User: The target is glycine cleavage system H protein from Metamycoplasmataceae.

Target sequence: MKKFANYLIVEKENNDYIVSMSPELQDDIGSVWYLKLHEEKSDVSAGEVIIDLEASKTIASIKVPLSGKIIEWNKEAVETPKDLSSASRDKNWLVKMTNVDPKEFENLEDY

Starting antibody Fv, numbered sequentially along each chain: VH: QVQLVQSGAEVKKPGSSVKVSCKASGGTFSDLNIHWVRQAPGQGLEWMGGILLFLGSIDYNQRFKGRVTITADESTSTAYMELSSLRSEDTAVYYCARNAGRREEGSTMAYWGQGTLVTVSS VL: DIVMTQTPLSLSVTPGQPASISCRSSQSLEDDPGSGQLHWYLQKPGQSPQLLIYFLSKRASGVPDRFSGSGSGTDFTLKISRVEAEDVGVYYCMQDFRLPYTFGQGTKLEIK

Backbone model:
Amino acid sequence: MKKFANYLIVEKENNDYIVSMSPELQDDIGSVWYLKLHEEKSDVSAGEVIIDLEASKTIASIKVPLSGKIIEWNKEAVETPKDLSSASRDKNWLVKMTNVDPKEFENLEDY
Amino acid sequence: QVQLVQSGAEVKKPGSSVKVSCKASGGTFSDLNIHWVRQAPGQGLEWMGGILLFLGSIDYNQRFKGRVTITADESTSTAYMELSSLRSEDTAVYYCARNAGRREEGSTMAYWGQGTLVTVSS
Amino acid sequence: DIVMTQTPLSLSVTPGQPASISCRSSQSLEDDPGSGQLHWYLQKPGQSPQLLIYFLSKRASGVPDRFSGSGSGTDFTLKISRVEAEDVGVYYCMQDFRLPYTFGQGTKLEIK
Repeated sequence: MKKFANYLIVEKENNDYIVSMSPELQDDIGSVWYLKLHEEKSDVSAGEVIIDLEASKTIASIKVPLSGKIIEWNKEAVETPKDLSSASRDKNWLVKMTNVDPKEFENLEDY
Repeated sequence: QVQLVQSGAEVKKPGSSVKVSCKASGGTFSDLNIHWVRQAPGQGLEWMGGILLFLGSIDYNQRFKGRVTITADESTSTAYMELSSLRSEDTAVYYCARNAGRREEGSTMAYWGQGTLVTVSS
Repeated sequence: DIVMTQTPLSLSVTPGQPASISCRSSQSLEDDPGSGQLHWYLQKPGQSPQLLIYFLSKRASGVPDRFSGSGSGTDFTLKISRVEAEDVGVYYCMQDFRLPYTFGQGTKLEIK
């Protein structure tokens, strides 16, 4: 089951939640050439900026779509930013989250 | 049906400001990427900046050195471009342009308004 | 800024004959071969610009298949296989690979 929020795809994986780039976001920003992960953040509220990126069409900030705890970051994308422009989920994922309220997830728009 | 309708022609004095409106119809306004492009008489096209409404980002062409302000009003489905400290060189037709829709045509500037002539003369 | 240079600046074509317009960028517009962020617009006399080709070679909605685009890296071409009277106007290439977006200076197509 895929959900859509803040131009991002959210998928539940066991008790965790994977947040990834969406094709819609990729189309709007173009090729990503630089990103900064706000790795100092752990417990976050929905709407907090977690990633800054620079892409061909725009300079933007990614806001987390759900409240919870970030437990993994896609650090390889910092070294290879064009991974975020890939169609492959292995490359275009952003963060893995836990401690997410299941009702908050279920209330997101279906993708 | 998709339509962008711009405000009418304006005559302005040097040093003043102009604010051009661009009313969008068709589709969901908050999904739009709206760009502003100008064309001086007999000249080519020049990108001024754009607002990506769903993402919430705004980018400006630095050539204008902060004279351009792009805003949008969702309640009226209208985008605005304000150009301040007008000079005679700013005499041009000003276009707004939008993407076709989510995931359509590379989210490029697919649909354009009719253009607004701004004449700057003393 | 990425400079976009078009050649020729003016083109006069007999109806039914092919036409070709070149666009060159001052730096690469692609991360991968064939992925260039290069687009073509047509501005007919007295009209607003209209999208013809996006991402090098993809035709916009309603654009006839006599229009084709190609290229890679820094060299790009728009071709019209059989020019018709309705094709008159000014053709622009445009890149959105890096801010600010930039256009070529335009190529005026006329029927002779």

Reply: All structures and outcomes here are computed predictions, with no laboratory measurement behind them.

User: What happens on mutating VH arginine 103 to glutamine?

Reply: This CDR-H3 arginine lies against target Pro23 and Glu24 and forms a salt bridge with Asp27. Predicted binding is greatly reduced. The candidate cannot be placed reliably on the target, so its contacts offer no explanation. The starting Fv remains the working design.

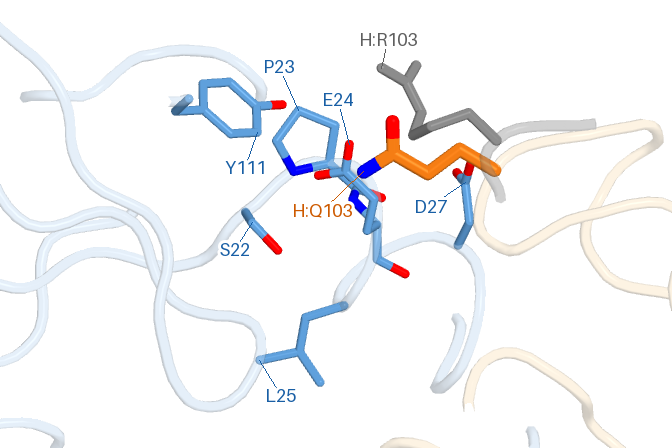
VH arginine 103 (gray) to glutamine (orange), overlaid on the earlier pose near target Pro23, Glu24 and Asp27 (blue). The close-ups each come from a single predicted structure, whose polar contacts are dashed; the text follows the consensus of the predictions, so the two can differ.

User: And VH arginine 103 to glycine?

Reply: Removing that same side chain is strongly disfavored by the calculation. Glycine only grazes target Asp27, while VH Gly106 and Ser107 lose their hydrogen bonds to target Lys57 and Asp28. Added flexibility may unsettle the loop.

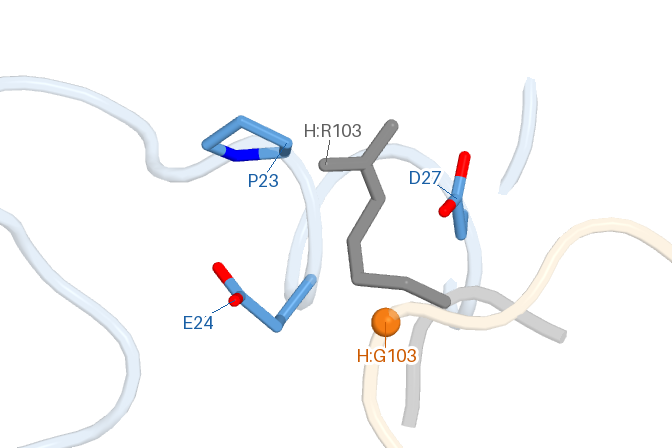
VH arginine 103 to glycine, beside target Pro23, Glu24 and Asp27.

User: What about VL aspartate 96 to threonine?

Reply: The aspartate, in CDR-L3, forms a salt bridge with target Lys57. Predicted binding is reduced. A backbone hydrogen bond to Lys57 replaces the bridge, and the pose shifts, pairing VH Arg102 and Arg103 with target Glu109. These gains apparently do not repay the lost charge pair and packing.

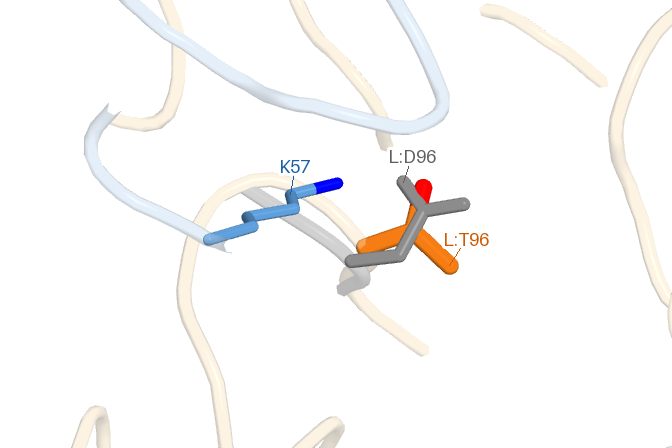
VL aspartate 96 to threonine at target Lys57, with the old binder overlaid on the new pose.

User: How does VH arginine 102 to phenylalanine fare?

Reply: This CDR-H3 arginine rests against target Glu24. The calculation strongly disfavors the mutation. The ring touches target Tyr7 and Glu24, but VH Ser107 loses hold of target Asp28. A positive side chain probably suits this acidic neighborhood better.

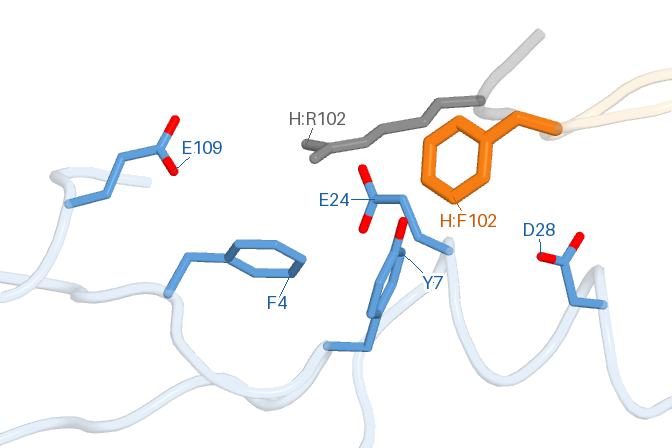
VH arginine 102 to phenylalanine, near target Tyr7, Glu24 and Glu109.

User: And VL aspartate 96 to asparagine?

Reply: This again replaces the charged partner of target Lys57, and predicted binding is sharply reduced. Asparagine only brushes target Ser56 and Lys57. Since it has nearly the shape of aspartate, and neutral threonine also loses ground, the missing charge is the likely cause.

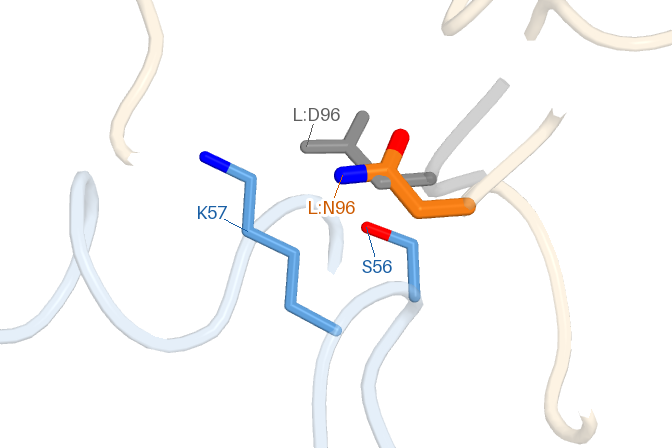
VL aspartate 96 to asparagine, beside target Ser56 and Lys57.

User: What about VL aspartate 32 to glutamate together with VL proline 33 to tyrosine?

Reply: In CDR-L1, the aspartate pairs with target Lys82, while the proline has no lasting contact. Predicted binding is improved, and this becomes the working design. The glutamate finds no steady partner here, but the tyrosine covers target Lys82, Ser85 and Ser86 and hydrogen-bonds to Lys91. That added surface may help, though neither mutation is tested alone.

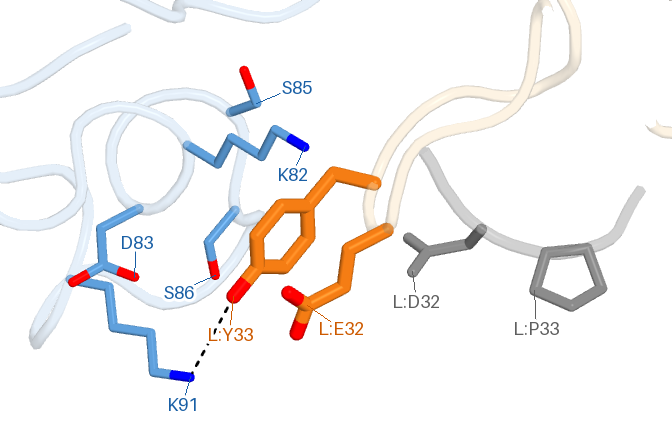
VL aspartate 32 to glutamate and proline 33 to tyrosine near target Lys82, Ser85, Ser86 and Lys91, with the old binder overlaid on the new pose.

User: What does VH phenylalanine 54 to histidine do?

Reply: The CDR-H2 phenylalanine sits against target Asn6 and Tyr7. The mutation is favored by the calculation and joins the working design. Histidine keeps the Tyr7 contact and hydrogen-bonds to target Asp28, while VH Asp31 gains a hydrogen bond to target Tyr7. A polar ring seems to suit a site with both aromatic and acidic neighbors.

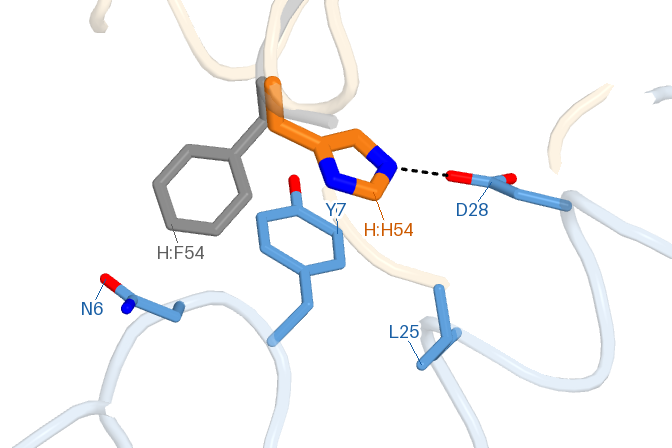
VH phenylalanine 54 to histidine, among target Asn6, Tyr7 and Asp28.

User: How about VH arginine 102 to methionine with VL tyrosine 33 to tryptophan?

Reply: The arginine now touches target Phe4, Tyr7 and Glu24 and pairs with Glu109; the tyrosine covers target Lys82, Ser85 and Ser86. Predicted binding is greatly reduced. Of those partners, methionine keeps only Tyr7 and tryptophan only Ser86. Both sites lose contacts, so either mutation could be responsible.

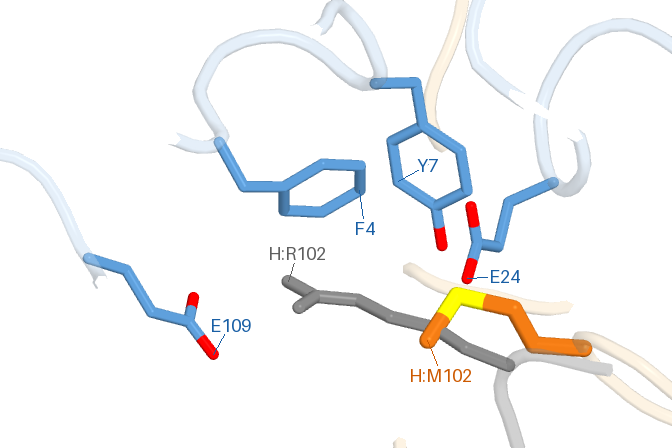
VH arginine 102 to methionine, near target Phe4, Tyr7, Glu24 and Glu109.

User: And VH arginine 102 to glutamine with VL tyrosine 33 to valine?

Reply: The same contacts are at stake, and the candidate is strongly disfavored by the calculation. Glutamine hydrogen-bonds to target Tyr7, and valine reaches only target Ser85. The effects cannot be separated, but every neutral replacement at VH 102 accompanies a large drop, suggesting that its charge matters.

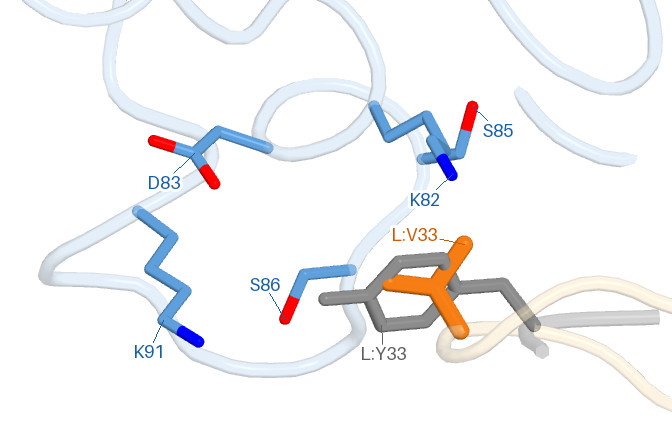
VL tyrosine 33 to valine, near target Lys82, Ser85 and Ser86.

User: What happens with VH arginine 103 to asparagine?

Reply: The arginine still contacts target Pro23 and Glu24 and pairs with Asp27. Predicted binding is essentially unchanged, and the working design keeps arginine. Asparagine preserves the packing without the salt bridge, so that bridge appears dispensable here. Glutamine and glycine were placed in the starting Fv, so the contrast could reflect either the side chain or the intervening mutations.

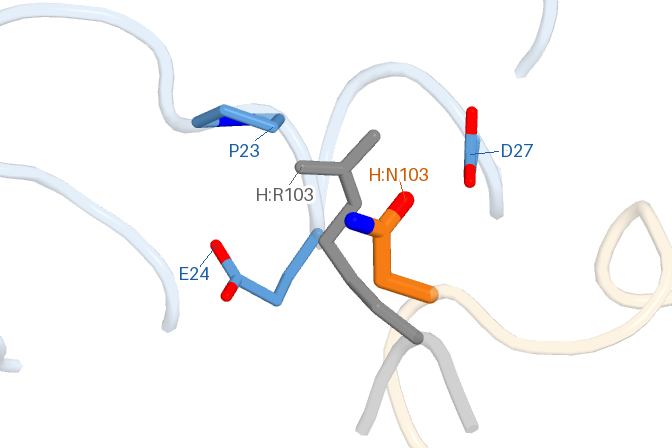
VH arginine 103 to asparagine, beside target Pro23, Glu24 and Asp27.

User: What about VH serine 57 to tyrosine with VL arginine 98 to tyrosine?

Reply: The CDR-H2 serine hydrogen-bonds to target Thr58, and the CDR-L3 arginine skims target Ser56. The calculation strongly disfavors the pair. Neither ring makes more than glancing contact, and the serine's hydrogen bond disappears. VH 57 may need a small polar residue, though the VL mutation could also contribute.

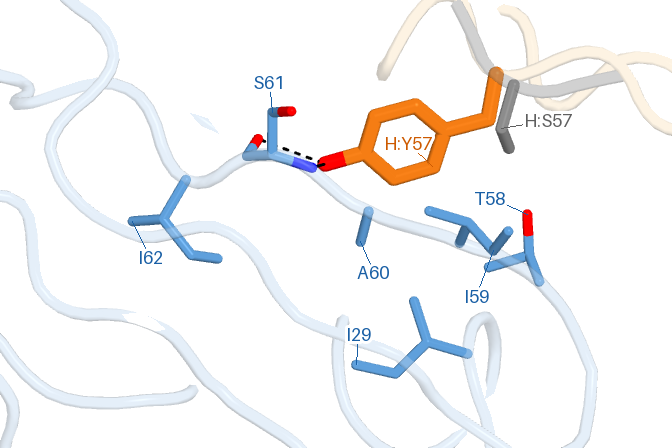
VH serine 57 to tyrosine, by target Thr58, Ile59 and Ala60.

User: And VL aspartate 31 to glutamine with VL tyrosine 33 to leucine?

Reply: The aspartate now hardly reaches target Ser31, while the tyrosine lies over target Lys82, Ser85 and Ser86. Predicted binding is about unchanged, so neither mutation is kept. Glutamine has no stable contact, leucine retains Ser85 and Ser86, and VL Asp96 regains its salt bridge to target Lys57. Leucine may supply enough of the ring's packing.

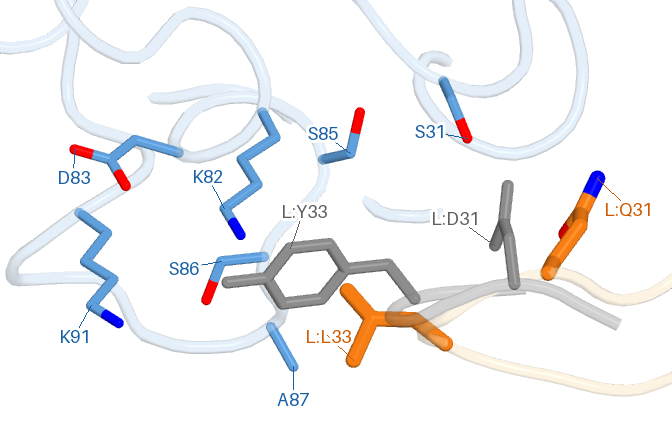
VL aspartate 31 to glutamine and tyrosine 33 to leucine, near target Ser31, Ser85 and Ser86.

User: How does VH histidine 54 to leucine with VH aspartate 59 to tyrosine fare?

Reply: The histidine touches target Tyr7 and hydrogen-bonds to Asp28; the aspartate, also in CDR-H2, hydrogen-bonds to target Thr58. Predicted binding is sharply reduced. Leucine meets target Phe4 and Tyr7, and tyrosine rests on Thr58, but both hydrogen bonds vanish, as do those from VH Asp31 to Tyr7 and VH Ser57 to Thr58. Packing probably cannot replace this polar network, though each mutation's share is unknown.

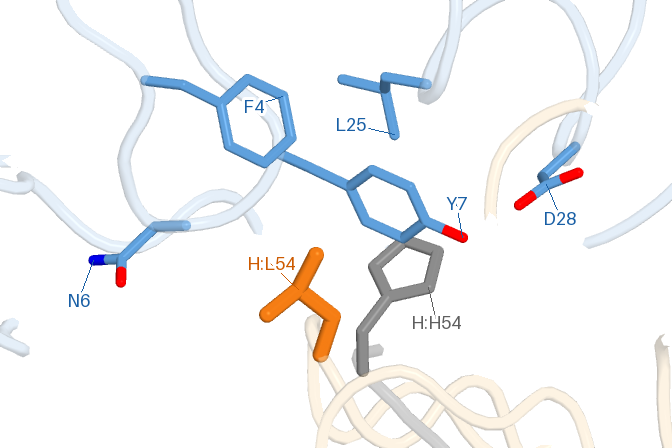
VH histidine 54 to leucine, among target Phe4, Tyr7 and Asp28.

User: What does VH leucine 52 to isoleucine do?

Reply: This CDR-H2 leucine lies against target Asp28. Predicted binding is improved, and isoleucine enters the working design. It touches both Asp28 and target Thr58, perhaps because branching nearer the backbone fits the space better. Meanwhile, VH Arg103 leaves target Pro23 and Asp27 and reaches Tyr111.

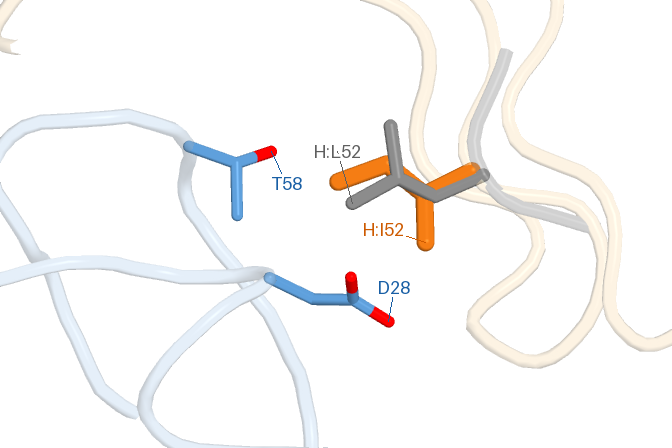
VH leucine 52 to isoleucine, beside target Asp28 and Thr58.

User: What about VH leucine 55 to threonine with VH arginine 103 to isoleucine?

Reply: The CDR-H2 leucine contacts target Leu25 and Ala60; the arginine pairs with target Glu24 and leans on Tyr111. This candidate is strongly disfavored by the calculation. Threonine keeps only Ala60, isoleucine meets target Pro23 and Glu24 without a salt bridge, and VH Arg102 comes away from target Tyr7. Lost hydrophobic contact, lost charge or both may explain the drop.

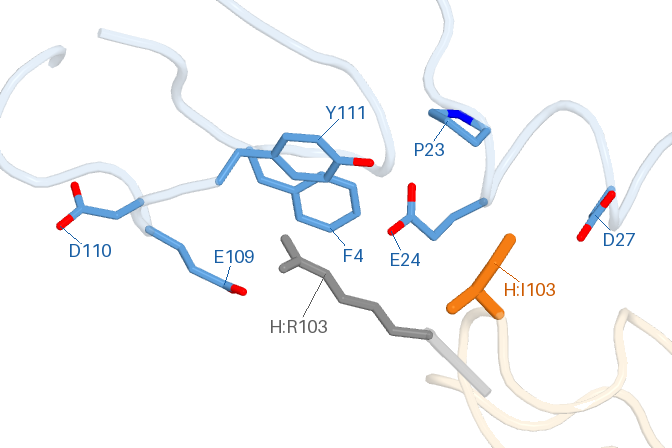
VH arginine 103 to isoleucine, near target Pro23, Glu24 and Tyr111.

User: And VL glycine 34 to arginine?

Reply: This CDR-L1 glycine has no consistent target contact. The calculation favors the mutation, and the working design takes it up. Arginine lies along target Gly30 and Ser31, while VL Tyr33 gains packing and a hydrogen bond with target Asp83. These gains apparently outweigh two close approaches of like charges: the arginine to target Lys57, and VL Glu32 to target Asp83.

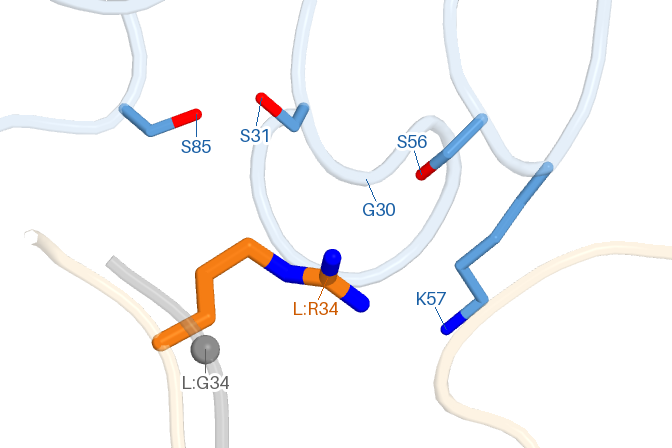
VL glycine 34 to arginine, near target Gly30, Ser31 and Lys57.

User: Which design comes out best overall?

Reply: It carries VH Ile52 and His54 with VL Glu32, Tyr33 and Arg34. Its predicted binding is greatly improved over the start, and its interface is modelled with confidence.

Final design: VH: QVQLVQSGAEVKKPGSSVKVSCKASGGTFSDLNIHWVRQAPGQGLEWMGGIILHLGSIDYNQRFKGRVTITADESTSTAYMELSSLRSEDTAVYYCARNAGRREEGSTMAYWGQGTLVTVSS VL: DIVMTQTPLSLSVTPGQPASISCRSSQSLEDEYRSGQLHWYLQKPGQSPQLLIYFLSKRASGVPDRFSGSGSGTDFTLKISRVEAEDVGVYYCMQDFRLPYTFGQGTKLEIK

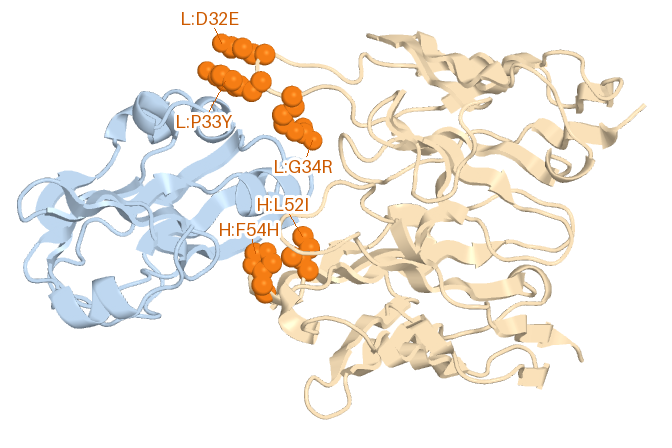
The whole final complex, with the target pale blue, the binder pale orange and the mutated side chains as orange spheres.

User: What does this target want from a binder?

Reply: The predictions favor close packing combined with hydrogen bonds around target Tyr7, Asp28 and Thr58. That means isoleucine at VH 52, a polar ring at VH 54, and small polar partners in VH Asp31, Asn33, Ser57 and Asp59, with hydrophobic VH Leu55 covering target Leu25 and Ala60.

Near target Glu24 and Glu109, they favor arginine at VH 102. Arginine also suits VH 103, although asparagine is tolerated in one background. Aspartate is preferred at VL 96, near target Lys57, even though its salt bridge does not persist in the final model, where VL Leu99 and Tyr101 lie against that lysine. In CDR-L1, the predictions favor arginine at VL 34 and a side chain at VL 33 that spans target Ser85 and Ser86, such as tyrosine or perhaps leucine.

They argue against neutralizing VH 102 or VL 96, and against glycine or glutamine at VH 103. Less certainly, because the mutations come in pairs, they also disfavor trading the hydrogen bonds of CDR-H2 for bulky or hydrophobic side chains.